Interviewer: What is the target, and where does the binder sit?

Designer: It is gonadal protein gdl, possibly just one domain of it. A nanobody sits against a largely helical surface that mixes hydrophobic and charged side chains. All structures and binding effects here are computed, not measured in a laboratory.

Interviewer: The target sequence is MDIANPTPQDLQAKLYFLMEQLQHMAGELPPKYQMRLPYELLSGLANSLLNDTIFEIVKGLMEIQHVTEKHLFQQRLQLLNQQKIECQEALSATVVDDKLNSIKAALFKKHKEELKEMDMKLVLQLDQKVADQQSILEKAGVPGFYVTNNPVEIQVQMRLCDFIIRLSKMDIPA

The starting nanobody is QVQLQESGGGLVQPGGSLRLSCAASGTISTYSTMGWYRQAPGKERELVASIYANFLPNYAESVEGRFTISRDNVKNTLYLQMNSLKPEDTAMYYCRDNWRESWGQGTQVTVSS

The two are predicted to dock like this:
Amino acid sequence: MDIANPTPQDLQAKLYFLMEQLQHMAGELPPKYQMRLPYELLSGLANSLLNDTIFEIVKGLMEIQHVTEKHLFQQRLQLLNQQKIECQEALSATVVDDKLNSIKAALFKKHKEELKEMDMKLVLQLDQKVADQQSILEKAGVPGFYVTNNPVEIQVQMRLCDFIIRLSKMDIPA
Amino acid sequence: QVQLQESGGGLVQPGGSLRLSCAASGTISTYSTMGWYRQAPGKERELVASIYANFLPNYAESVEGRFTISRDNVKNTLYLQMNSLKPEDTAMYYCRDNWRESWGQGTQVTVSS
């Protein structure tokens, strides 16, 4: 008996577990997404996950996502620090108390718009990273991933990626 | 099935603080946008705060600077720190998982002297 190779029974147990979890996770979604996650798709995905290659790809994608999020978070933090310094300098230069509220109001409005613009840019970069992840999984041949401009299809693919991530964190039999 | 349960509401004086918690019974997706909504009597439910990717919050103008949203994906919990509370903040506060489009049952916040 080959100790390094799973038996057919091991693979079947793994397949049933993966299929059960995929069906459960799909059932947690609104009906509009459930209708796009038919048994055939989930079965194909479960079969593709029997070897560890796709899980290793997803783990790598998640590490890149984590590094990207940290980088973007630091950009945001830098803006907040710059705004703090601007506020401190403007207020320390103010001699008259009755002008203090006017300066605070002006800075609040300015900083609010700066942060809104920054956050819009950061969201676009995060969304692009998610799209890149879906493209990589398509090229790896994972069922349910393909290039599309349809927003509903993109949302379905994001949820499939989430399913794979959640499965990678579970104790899978055999 | 994920269930959301809010807690931390109560009666507080103007200027006071409360911290709301929303516990999820299952795993919250890494990609999920979560949010706090509120509904005062006779008014429509409105967004108070939402958070994307653990660090990108969005706030209603009426609460900006006073409320802070955060989430802990390890604990599957969403938080709302409410400072400098005003009588107009009185409402039933609801947690929402935008990914699953599901709601909690709500927790009452009452700000009165």

How do they meet?

Designer: I number each chain sequentially, without an antibody scheme. The binder's CDR1 loop reaches target Q133, M158 and D162. CDR2 lies against a stretch including F73, L122 and L126, while CDR3 spans target E28 to K32 and M158 to D162. Each design is compared with the parent sequence, meaning the best so far.

Interviewer: What does Y52M/L56F do in CDR2?

Designer: It is predicted to impair binding severely. In the parent sequence, binder Y52 rests on target L126, and binder L56 on target D119 and L122. The new design has no reliable placement, so I cannot describe its contacts or blame either replacement alone.

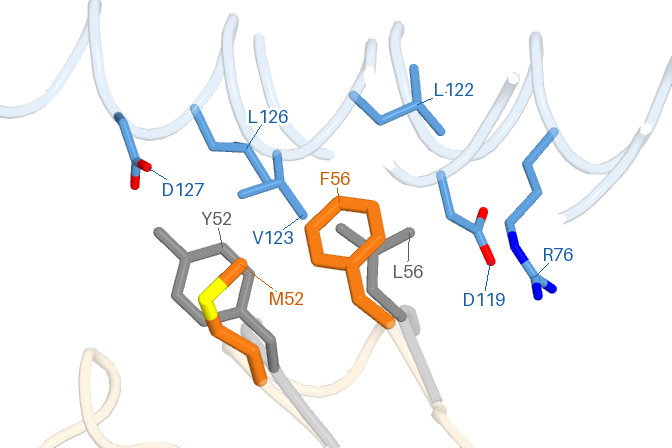
Y52M/L56F overlaid on the earlier pose near target D119, L122 and L126, with old side chains gray, new ones orange and target residues blue. Dashes in these pictures mark polar contacts in a single prediction; a bond that most other predictions lack is treated as absent in the text.

Interviewer: And T27E, in CDR1?

Designer: That is predicted to be tolerated, with no real change. The threonine has no lasting contact, whereas glutamate forms a salt bridge with target K169. Perhaps the attraction only repays the cost of taking both charges partly out of water. T27 stays.

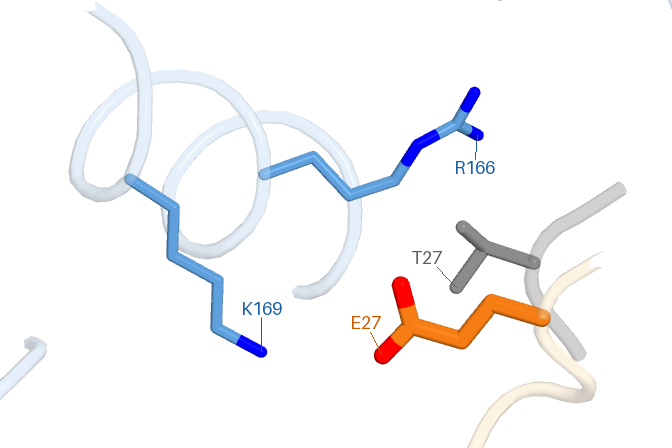
T27E beside target R166 and K169.

Interviewer: How does Y52H fare?

Designer: It is computed to be strongly unfavorable. Histidine puts a smaller, more polar ring where tyrosine meets target L126, but without a dependable pose the contacts cannot tell us why it fares so poorly.

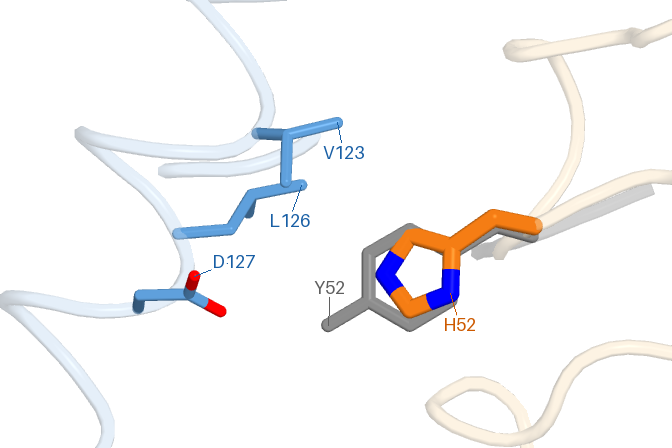
Y52H near target V123, L126 and D127.

Interviewer: What about L56I?

Designer: This replacement is predicted to improve binding and enters the parent sequence. Isoleucine keeps leucine's contacts with target D119 and L122 and adds V123, while binder Y31 gains packing on target C161. The two side chains are equally large, so branching nearer the backbone probably suits this patch better.

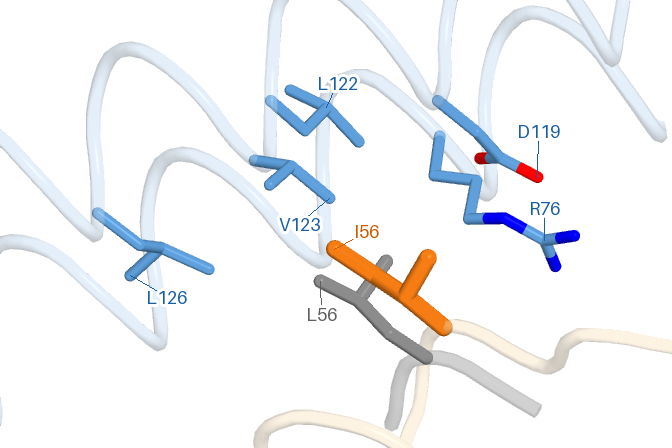
L56I with target D119, L122 and V123.

Interviewer: What happens with Y52V?

Designer: The computed effect is neutral, so tyrosine stays. In this parent sequence, Y52 lies against target V123 and L126 and hydrogen-bonds to D127. Valine only grazes L126, and binder Y31 loses target C161. The contacts do not explain why this costs so little, or why valine fares better than histidine, although the parent sequences differ.

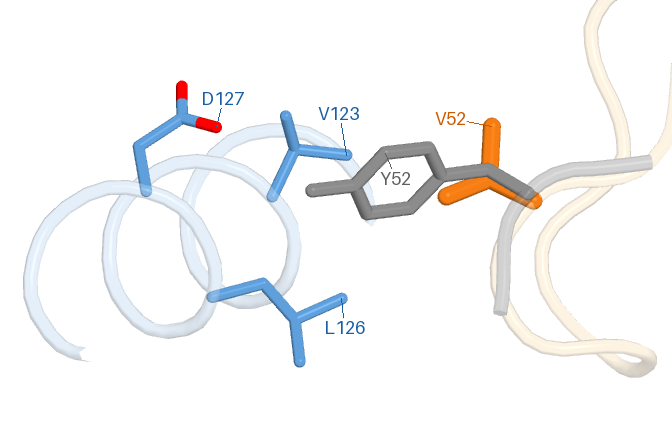
Y52V alongside target V123, L126 and D127.

Interviewer: And Y52R/R100D, which spans CDR2 and CDR3?

Designer: The pair is predicted to be advantageous and is carried forward. Binder R52 still leans on target L126 and turns the hydrogen bond with D127 into a salt bridge. Binder R100 pairs with target E28 but sits near the like-charged R166; aspartate gives up both interactions and just brushes P30 and R159. Binder E101 also gains a hydrogen bond to target Y33, though some packing by Y31 and I56 goes. Better charge matching is a plausible cause, but neither replacement is isolated.

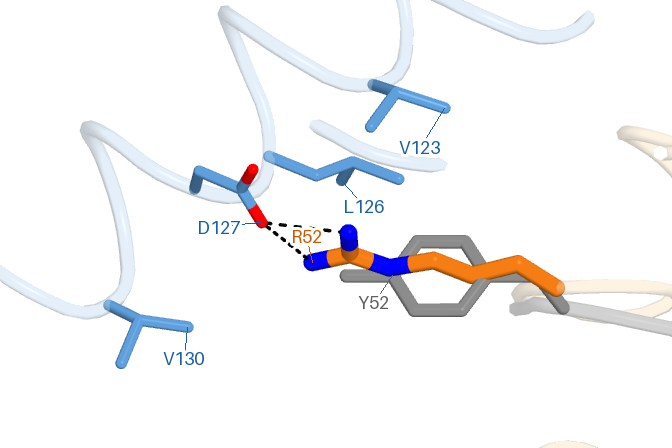
Y52R with target V123, L126, D127 and V130.

Interviewer: What does D100Y do?

Designer: It is computed to be favorable, and the parent sequence takes it up. Where aspartate hardly reaches the target, tyrosine packs against E28 and L29 and hydrogen-bonds to R166. Binder Q1 and Y31 gain contacts too, although E101 loses its bond to target Y33. A large, uncharged ring with a polar tip seems to suit a spot flanked by both charges.

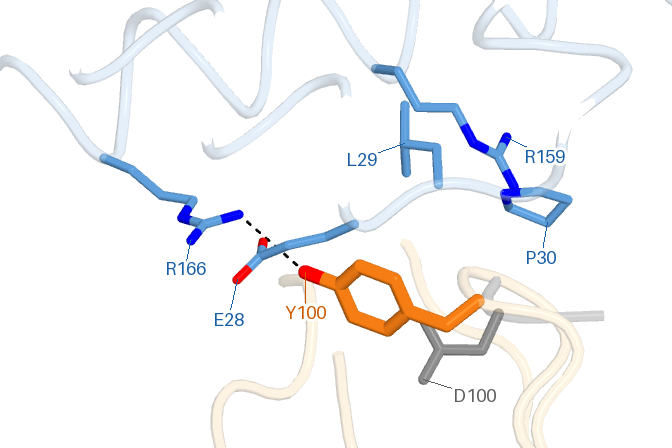
D100Y among target E28, L29, P30, R159 and R166.

Interviewer: How about R52Y/I56N?

Designer: That design is predicted to impair binding and is dropped. The pose shifts: binder residue 52 leaves target L126 and D127 for E69, and residue 56 leaves D119, L122 and V123 for F73. Binder Y31 also loses its hydrogen bond to target Q133. Polar asparagine may be a poor match for the patch that isoleucine covers, but the two effects are entangled.

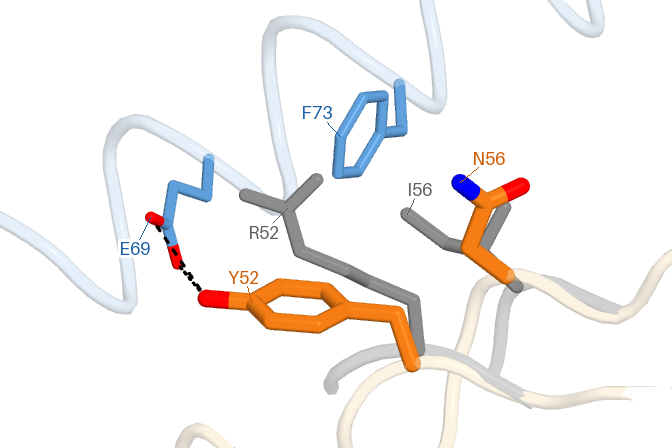
R52Y/I56N near target E69 and F73, with the old binder overlaid on the new pose.

Interviewer: And T27S/E101P?

Designer: The prediction is that it is damaging, so the parent sequence stands. The nanobody docks differently, with residue 27 skimming target V123 instead of R166. Binder E101 rests on target P30 and forms a salt bridge with K32, whereas proline makes no persistent contact. Losing that charge pair and constraining the backbone could both matter, though serine may contribute.

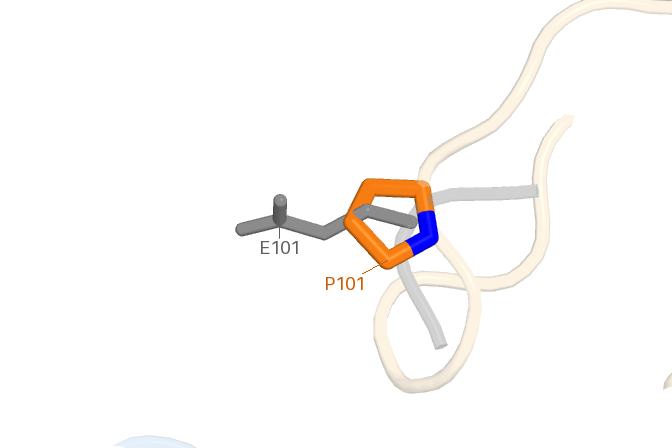
E101P, with the old binder overlaid on the new pose and no target residue near enough to draw.

Interviewer: What about T27A?

Designer: It is predicted to be tolerated, without gain, and is not kept. Threonine only brushes target R166, and alanine has no stable contact. Together with the glutamate result, this suggests that the position contributes little.

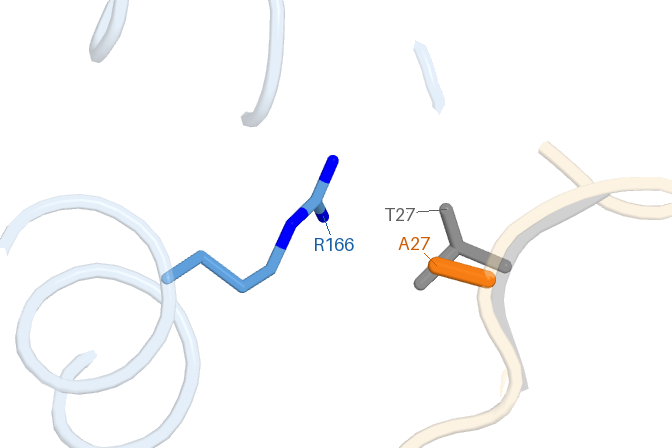
T27A near target R166.

Interviewer: What does W99E do in CDR3?

Designer: It is predicted to be highly damaging. Binder W99 lies across target M158, R159 and D162. Glutamate keeps the backbone hydrogen bond to R159 but loses the packing, and binder Y31's contacts rearrange. The missing ring is a likely cause, perhaps worsened by a negative charge near target D162.

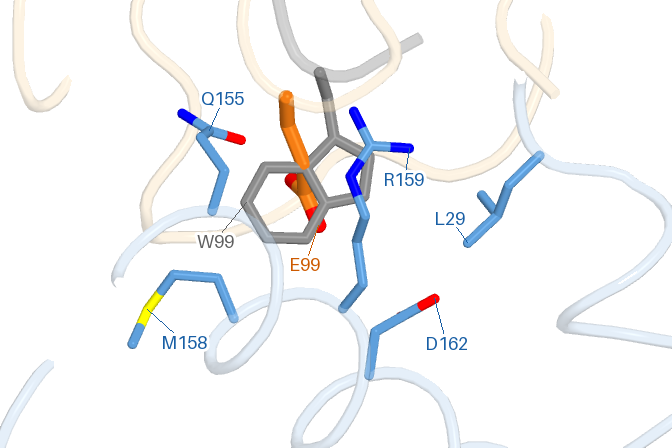
W99E with target M158, R159 and D162.

Interviewer: And P57A/Y100F?

Designer: Together they are computed to be very unfavorable. In the parent sequence, binder P57 rests on target R76, and Y100 hydrogen-bonds to target R166. The replacements remove proline's rigidity and tyrosine's hydroxyl, but no trustworthy pose emerges to show which matters.

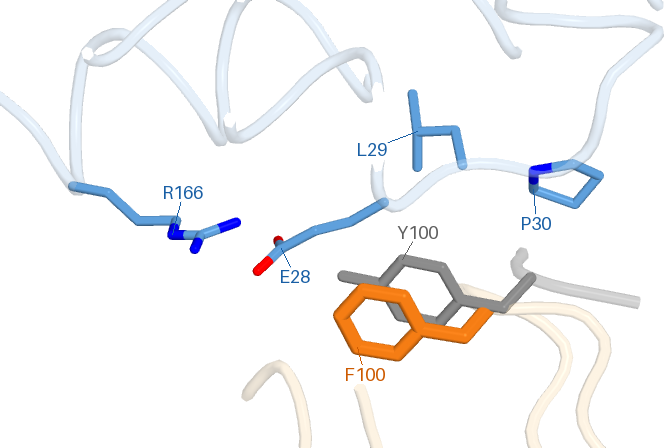
Y100F near target E28, L29, P30 and R166.

Interviewer: How does W99F compare?

Designer: It is predicted to be advantageous and joins the parent sequence. Phenylalanine preserves tryptophan's packing on target M158, R159 and D162, plus the backbone bond to R159. Binder T30 gains a hydrogen bond to target Q65, and Y100 gains one to D162 while leaving E28 and L29. The smaller ring may let the neighboring loops settle better.

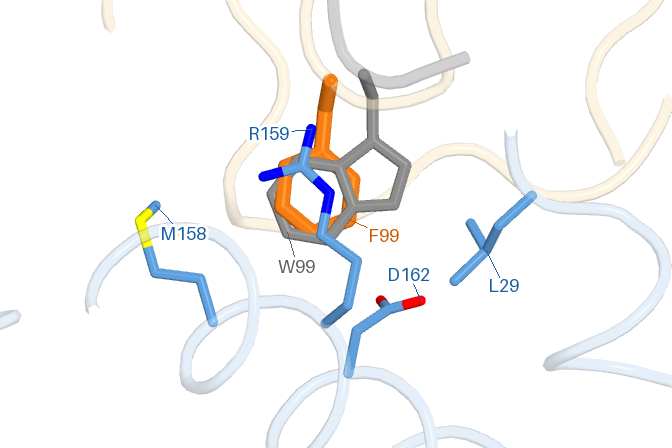
W99F with target L29, M158, R159 and D162.

Interviewer: What about Y31W/A53M, across CDR1 and CDR2?

Designer: The pair is predicted to impair binding sharply. Binder Y31 packs against target V130, M158, C161 and D162 and hydrogen-bonds to Q133. Tryptophan keeps M158 and C161 and adds M62, but loses the rest. Methionine presses on target E69 and L126, which alanine scarcely reaches. Meanwhile, binder S29 and T30 lose their hydrogen bonds and F99 leaves target M158. Added bulk at either position may displace the loops.

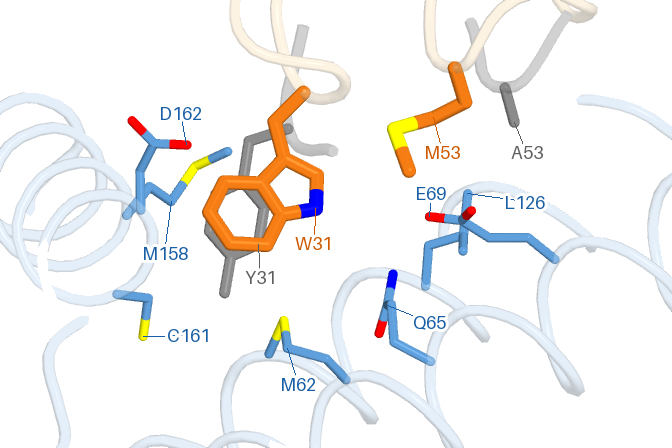
Y31W/A53M among target M62, E69, L126, M158 and C161.

Interviewer: And F99Q?

Designer: This replacement is computed to be strongly unfavorable. Glutamine retains the contacts with target R159 and hydrogen-bonds to D162, but loses phenylalanine's packing on M158 and D162. Binder T30 also loses target Q65, and Y31 loses V130. Since even a neutral polar side chain fares poorly, the aromatic surface appears to be what counts.

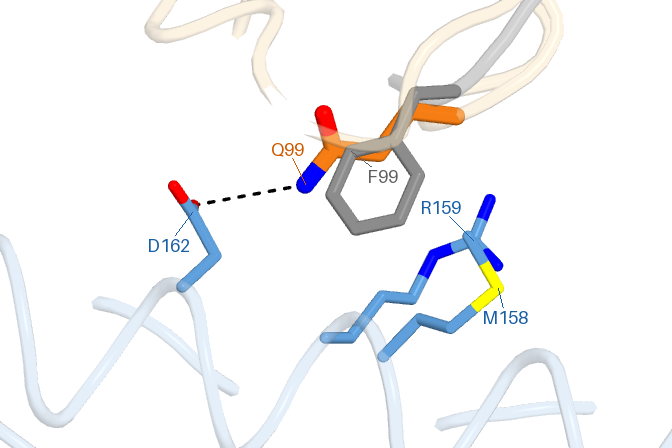
F99Q with target M158, R159 and D162.

Interviewer: Which design is best overall?

Designer: The one carrying Y52R/L56I/W99F/R100Y. It is predicted to improve binding greatly over the start, with a confidently modelled interface. Its sequence is QVQLQESGGGLVQPGGSLRLSCAASGTISTYSTMGWYRQAPGKERELVASIRANFIPNYAESVEGRFTISRDNVKNTLYLQMNSLKPEDTAMYYCRDNFYESWGQGTQVTVSS

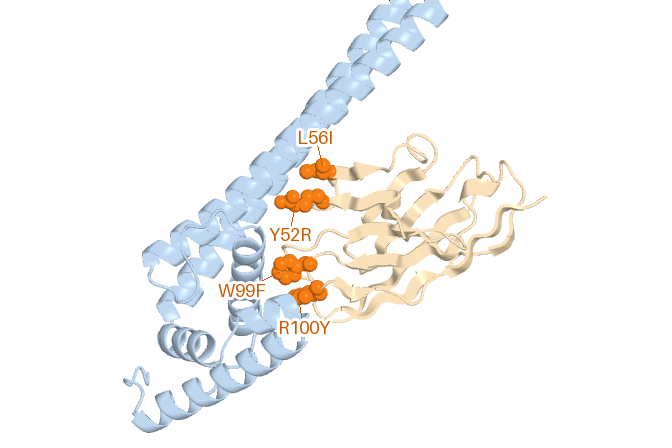
The final complex, with the target pale blue, the binder pale orange and side chains that differ from the start as orange spheres.

Interviewer: So what does this target want from a binder?

Designer: The predictions favor an aromatic ring at binder position 99 against target M158 and R159, preferably phenylalanine. They favor isoleucine at 56 against target L122 and V123, and tyrosine over aspartate at 100. Arginine at 52 complements target D127, though its benefit is not isolated.

The modelled interface also rests on binder Y31 by target Q133 and M158, F55 on L72 and F73, P57 on R76, and E101 paired with K32. Their individual importance is less certain, because F55 is never replaced and the others change only in pairs. Position 27 offers little. The predictions argue against glutamate or glutamine at 99, histidine at 52, and enlarging 31 and 53 together.